Side-chain edits in a nanobody against a PD-(D/E)XK nuclease family transposase

The target was a PD-(D/E)XK nuclease family transposase: MINSLQIKLHKGQLDELKDEPASLLSFLNVIFKPLSANYEQLKHALEREFRPEGSPEVTRLNFDRIKFDENTGQGSFRIVLDIDYAFGCEDLVTHKKNQTSEWTFIVDYKLLIINLYSSPFIDSRSTAEEF

The starting nanobody, numbered sequentially along its chain, was: EVQLVESGGGLVQPGGSLTLSCAASGSTGLVNSMAWYRQAPGKKRELVAGISDFGIINYMDSVKGRFTISRDNAKNSVYLQMNSLRAEDTAVYYCTAFVVRLRDLKAGDEWGQGTLVTVSS

The predicted pose of the binder on its target:
């Protein structure tokens, strides 16, 4: 299953999106602030990515390896996350730490949206759509 | 290359209605979003309405409640229903598309040639 997200942004959030490490991390932490609607969308997308292994719940999520090209509006990042799996019995929870998910994104400056794609999504898309 | 073809412009009386259409065609990647801009004589080009392939919609304040944007993803077509037209809506309306090639995320804006809408009694 391929994961993608679209997040609507404010102009001020886009002004903070610079090719500087602290600015990039701040941007991601702001748009994906815990308990926000955007954060829940990302959390659900990650849980879908890890779902074949049971009933996953993301319990911690951090961004690193963040890149952005200001000229193209393209970027990438890695998510480092912890996942708990529940197996039908309240006494059985499996904890997986430091799992990773690779994401790429592109900004649409006209509509003030950021498009985000997980690596399985990008890898499964073929050049046939370019015909 | 993506080609955008607009239609539906014309002369209409105040209070009237028009529907603008734009179809994106050609060898293309993902048409991520489509939008209408307009430019009146002596004014800057401004976003009127836009819609993403996920259905995220944006309208400028002066057209909210009067204009409706819609999209047919299968045809890569966008429509702007313009109701309750006013003289200040007179402009050349341009279709634009933000096209993303998912293989490498190369993206760019494509623009149509424009269609004239004149609102005059």
């Amino acid at each position: 299953m391929i994961n993608s997200l679209q997040i609507k942004l404010h102009k001020g959030q886009l002004d903070e999106l610079k090719d500087e490490p602290a600015s990039l991390l701040s941007f991601l932490n702001v748009i994906f602030k815990p308990l926000s609607a955007n954060y829940e969308q990302l959390k659900h997308a990650l849980e879908r990515e890890f779902r074949p292994e049971g009933s996953p719940e993301v319990t911690r999520l951090n961004f690193d390896r963040i890149k952005f090209d200001e000229n193209t509006g393209q970027g990438s990042f890695r998510i480092v996350l912890d996942i708990d799996y529940a197996f039908g019995c309240e006494d059985l929870v499996t904890h997986k730490k430091n799992q990773t998910s690779e994401w790429t994104f592109i900004v649409d400056y006209k509509l003030l949206i950021i498009n985000l794609y997980s690596s399985p999504f990008i890898d499964s898309r073929s050049t046939a759509e370019e015909f | 290359e993506v080609q955008l073809v607009e239609s539906g412009g014309g002369l209409v009386q105040p209070g009237g209605s028009l529907t603008l259409s734009c179809a994106a065609s050609g060898s293309t990647g993902l048409v991520n979003s489509m939008a209408w801009y307009r430019q009146a004589p002596g004014k800057k080009r401004e976003l009127v309405a836009g819609i993403s392939d996920f259905g995220i919609i944006n309208y400028m304040d002066s057209v909210k409640g009067r204009f409706t944007i819609s999209r047919d993803n299968a045809k890569n077509s966008v429509y702007l229903q313009m109701n309750s037209l006013r003289a200040e809506d007179t402009a050349v309306y341009y279709c634009t598309a933000f096209v993303v090639r998912l293989r490498d995320l190369k993206a760019g804006d494509e623009w149509g040639q424009g269609t004239l809408v004149t609102v005059s009694s």

All structures and binding effects were predictions drawn from modelled interfaces, and none was measured.

Round 1. D53G, in CDR2, underperformed the starting design in silico by a wide margin. The binder's Asp53 had formed a hydrogen bond with target Gln6, and with glycine there the nanobody could not be placed reliably. Losing that bond, perhaps along with some loop rigidity, was a plausible cause.

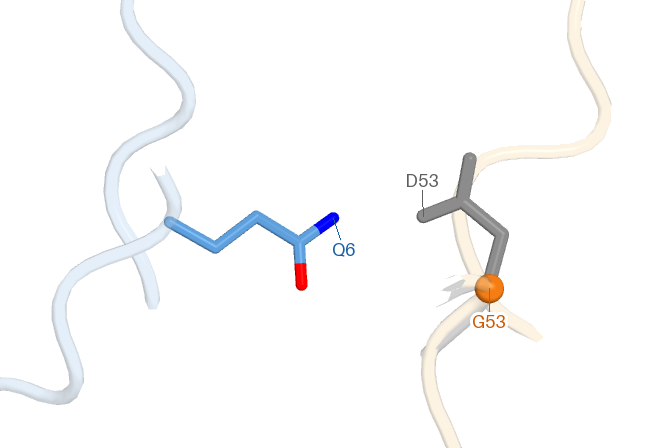
D53G laid onto the earlier pose near target Gln6, with the old side chain gray, the new residue orange and the target blue. Here and below, any dashes link polar atoms that lie close in one sampled model; a bond that most other predictions lack is treated as absent in the text.

Round 2. R101H, in CDR3, left predicted affinity about the same. Neither arginine nor histidine kept a consistent contact with the target, so the starting design remained the running best.

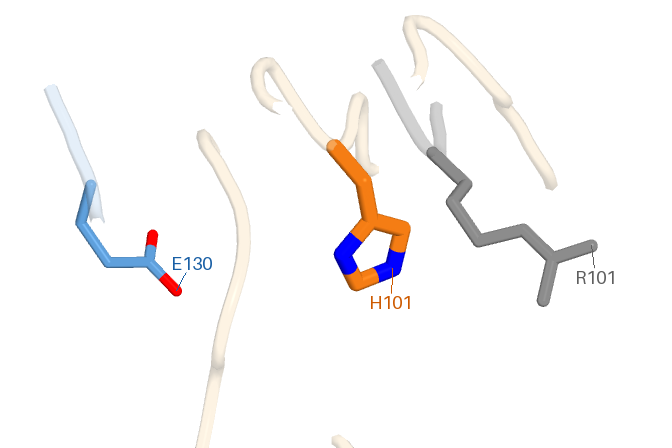
R101H with target Glu130.

Round 3. G50D, in CDR2, was computed to be strongly unfavorable. The binder's Gly50 had only grazed target Leu111, and the variant had no dependable binding pose. There may have been too little room for a charged side chain beside that hydrophobic residue.

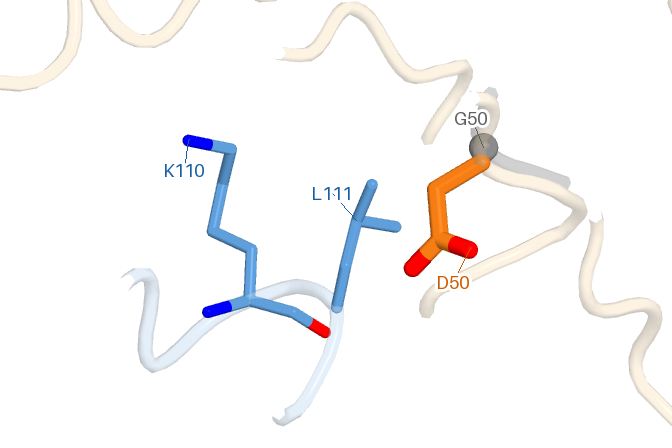
G50D laid onto the earlier pose, with target Lys110 and Leu111.

Round 4. For L102V, in CDR3, the predicted effect was neutral, and leucine stayed. The binder's Leu102 had rested against target Arg125, while the shorter valine found no lasting partner. That contact apparently contributed little.

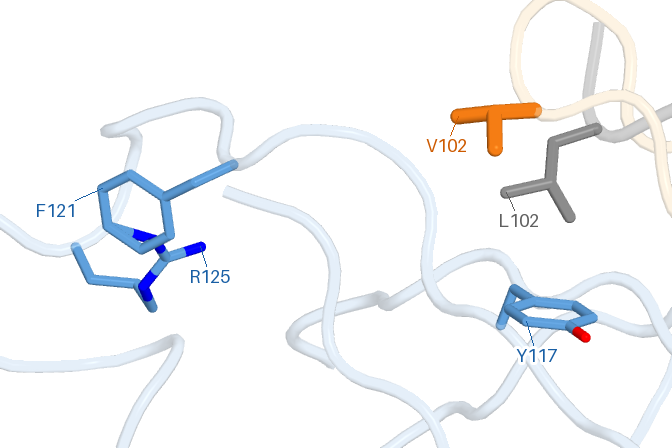
L102V with target Tyr117, Phe121 and Arg125.

Round 5. T28K, in CDR1, performed on a par with the running best in silico and was not kept. Threonine had brushed target Glu130 and Phe131, and lysine made no persistent contact, so its positive charge gained no salt bridge.

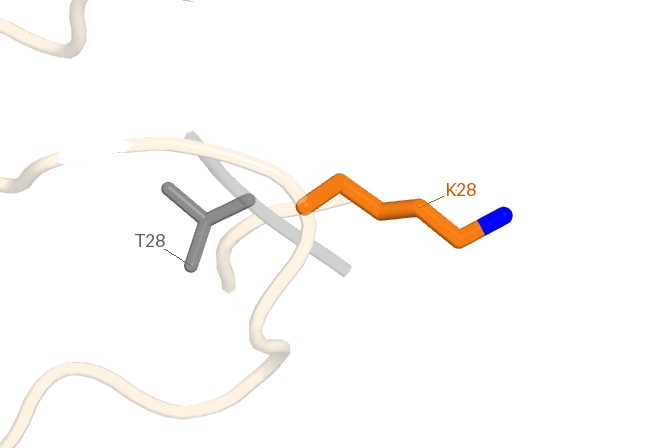
T28K, with no target residue close enough to draw.

Round 6. S52T, in CDR2, outperformed the starting design in silico and became the running best. Threonine kept serine's hydrogen bond to target Gln6 and added packing against Gln6 and Ile113, suggesting that its extra methyl group filled a small gap. Elsewhere, binder Leu47 now met target Leu111, and binder Asn58 gained hydrogen bonds to target Lys8 and the Leu111 backbone.

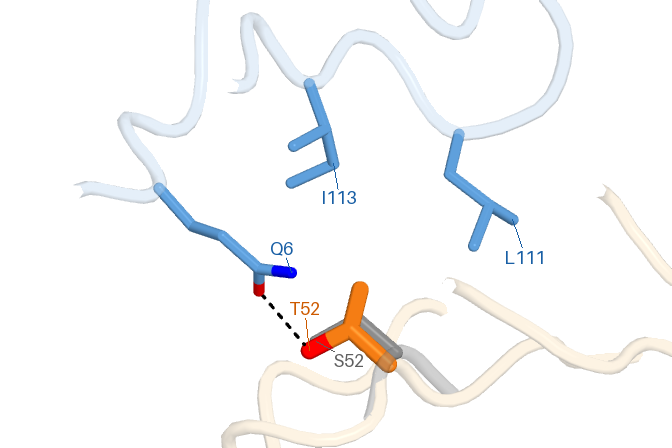
S52T with target Gln6, Leu111 and Ile113.

Round 7. With N58K, in CDR2, predicted affinity was lower than for the running best. The binder's Asn58 had hydrogen-bonded to target Lys8 and the Leu111 backbone, whereas lysine merely lay against Leu111. Besides costing those bonds, the edit probably brought two positive charges too close together.

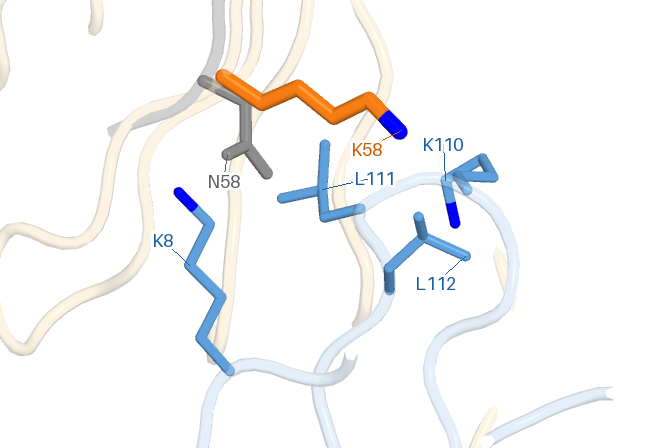
N58K with target Lys8, Lys110, Leu111 and Leu112.

Round 8. F54Q, in CDR2, was computed to be favorable and joined S52T in the running best. Phenylalanine had lain across target Ser4, Leu5 and Gln6. Glutamine gave up Leu5, stayed against Gln6 and formed a hydrogen bond with Ser4. A flexible amide seemed to suit this largely polar patch better than an aromatic ring.

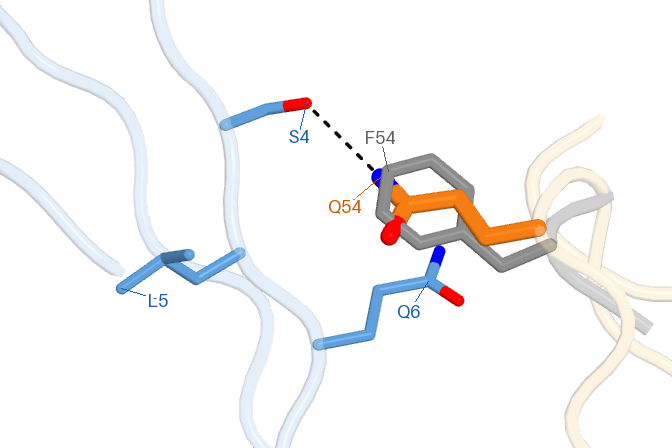
F54Q with target Ser4, Leu5 and Gln6.

Round 9. The predicted effect of Q54A was negative, so glutamine stayed. Alanine lost the hydrogen bond to target Ser4 and scarcely reached Gln6, and a bond between binder Asn32 and target Tyr117 also disappeared. This suggested that glutamine offered useful reach and polarity, beyond simply being less bulky than phenylalanine.

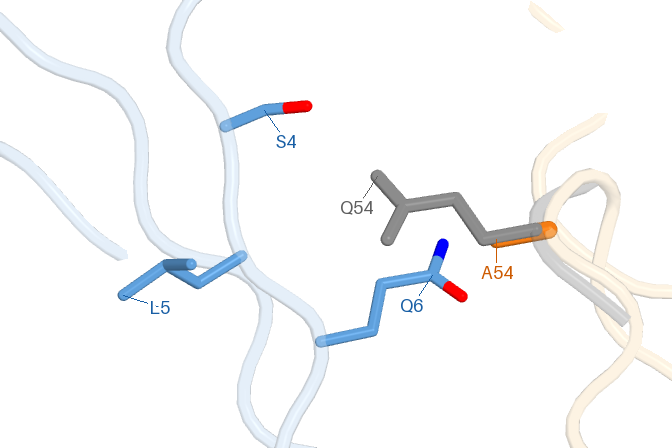
Q54A with target Ser4, Leu5 and Gln6.

Round 10. Q54Y+I56F, both in CDR2, heavily underperformed the running best in silico. The binder's Gln54 had engaged target Ser4 and Gln6, and its Ile56 had sat against target Gln6 and Ile113. The variant yielded no trustworthy pose. Two aromatic rings may have crowded this patch, but neither edit could be blamed alone.

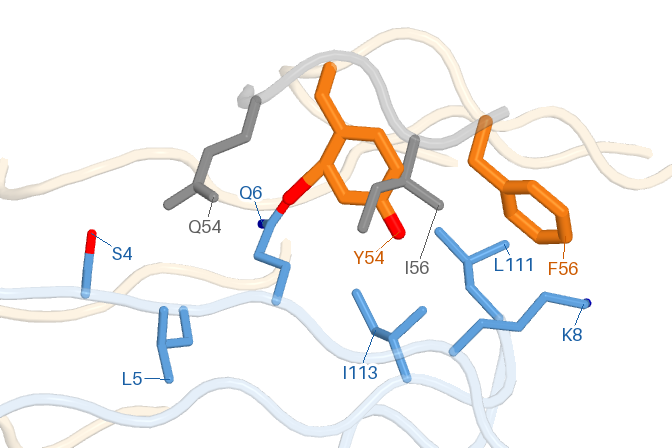
Q54Y+I56F with target Ser4, Leu5, Gln6, Lys8, Leu111 and Ile113.

Round 11. V100K, in CDR3, gave much lower predicted affinity. Lysine retained valine's contact with target Ile106 and also reached Tyr117. However, binder Leu102 and Leu105 both lost their packing against Tyr117, and binder Asp104 lost a backbone hydrogen bond to target Gln74. A long, charged side chain at this hydrophobic spot appeared to unsettle the rest of the loop.

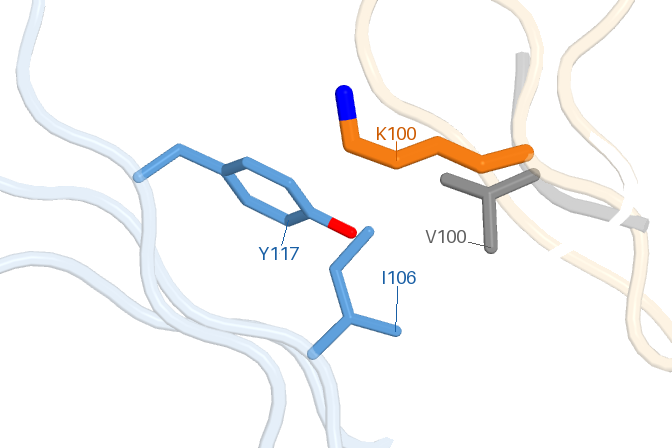
V100K with target Ile106 and Tyr117.

Round 12. N58E+V100I had a positive predicted effect, and both edits entered the running best. In CDR2, Glu58 traded asparagine's hydrogen bonds for packing and a salt bridge with target Lys8. In CDR3, Ile100 stayed against target Ile106, as valine had. The bond from binder Asn32 to target Tyr117 was lost, so it was evidently dispensable here. Charge pairing was a reasonable explanation, consistent with N58K, but neither edit was tested alone.

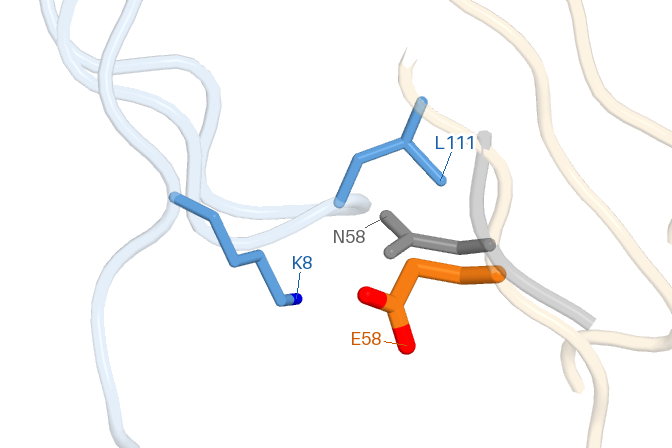
N58E with target Lys8 and Leu111.

Round 13. T52F+Q54L was computed to be highly unfavorable. In the running best, Thr52 hydrogen-bonded to target Gln6 and nestled against Gln6 and Ile113, while binder Gln54 by now only packed against Gln6. No convincing pose emerged for the variant. Lost polar groups or the bulk of phenylalanine could have been responsible, though the two edits were not separated.

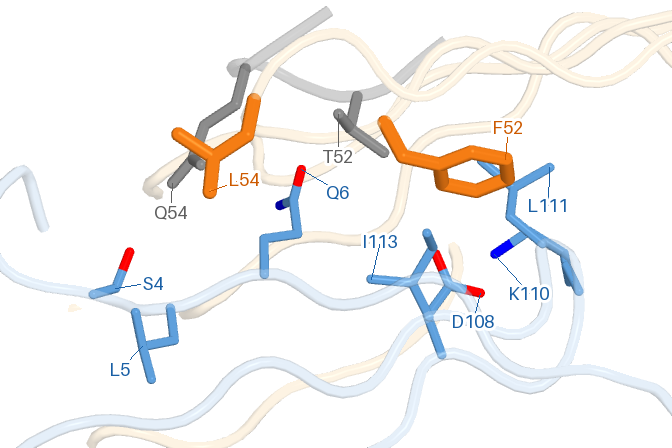
T52F+Q54L laid onto the earlier pose, with target Ser4, Leu5, Gln6, Asp108, Lys110, Leu111 and Ile113.

Round 14. E110Y, at the end of CDR3, made no appreciable difference in silico and was set aside. Neither glutamate nor tyrosine engaged the target consistently, which probably explained why so large a chemical change was tolerated.

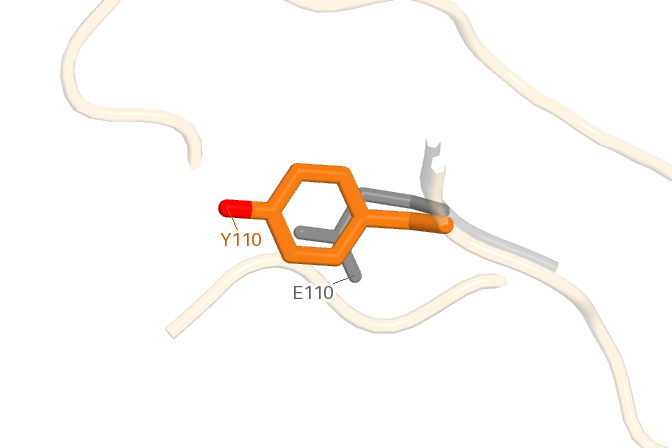
E110Y, with no target residue near enough to show.

Round 15. Predicted affinity was essentially unchanged by L30K+L105M, and the running best stood. In CDR1, Lys30 lost leucine's glancing contact with target Tyr117. In CDR3, Met105 kept leucine's packing against target Tyr117 but exchanged Thr104 for Ile106, while binder Ile100 gained contact with target Asn115. These shifts were either minor or offset one another.

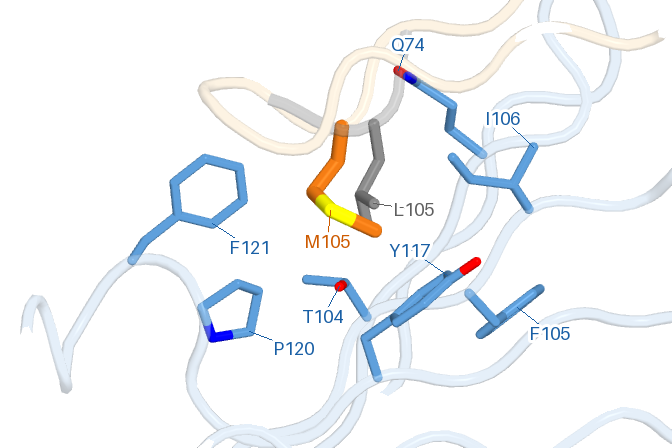
L105M with target Gln74, Thr104, Phe105, Ile106, Tyr117, Pro120 and Phe121.

The best design overall carried S52T+F54Q+N58E+V100I: EVQLVESGGGLVQPGGSLTLSCAASGSTGLVNSMAWYRQAPGKKRELVAGITDQGIIEYMDSVKGRFTISRDNAKNSVYLQMNSLRAEDTAVYYCTAFVIRLRDLKAGDEWGQGTLVTVSS

It far outperformed the starting design in silico, although its interface was predicted with only moderate confidence.

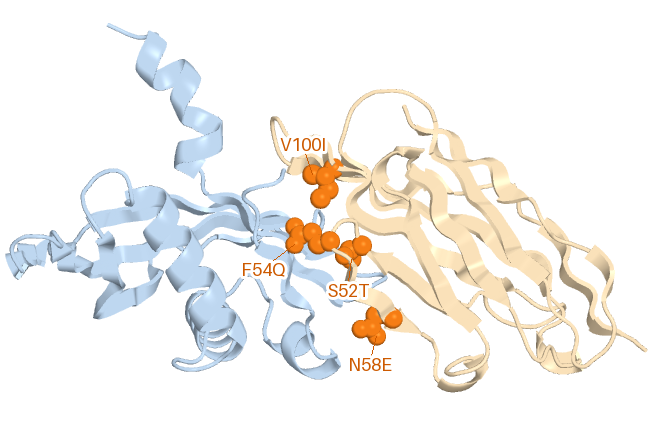
The final complex, with the target pale blue, the binder pale orange and side chains that differ from the start as orange spheres.

Taken together, the predictions favored a CDR2 fitted closely around target Gln6, Lys8 and Ile113. That meant a small, hydrogen-bonding threonine at binder position 52, aspartate at 53, polar glutamine at 54 and aliphatic isoleucine at 56. An acidic residue at 58 facing target Lys8 and a branched hydrophobic residue at 100 against target Ile106 were favored as a pair.

The rest of the modelled interface relied on positions never edited individually. Binder Phe98, Leu105 and Ala107 covered the target strands around Ile106 and Tyr117, and binder Asn32 and Ser33 hydrogen-bonded to target Asn115 and Asp108, respectively. Binder Asp109 formed a salt bridge with target Lys110, which also lay against binder Tyr37, Thr96 and Trp111.

The predictions argued against aspartate at binder position 50, trimming 53 to glycine or 54 to alanine, lysine at 58 or 100, and the paired aromatic or hydrophobic replacements tried in CDR2. The edits at peripheral positions 28, 101, 102 and 110 offered no predicted gain.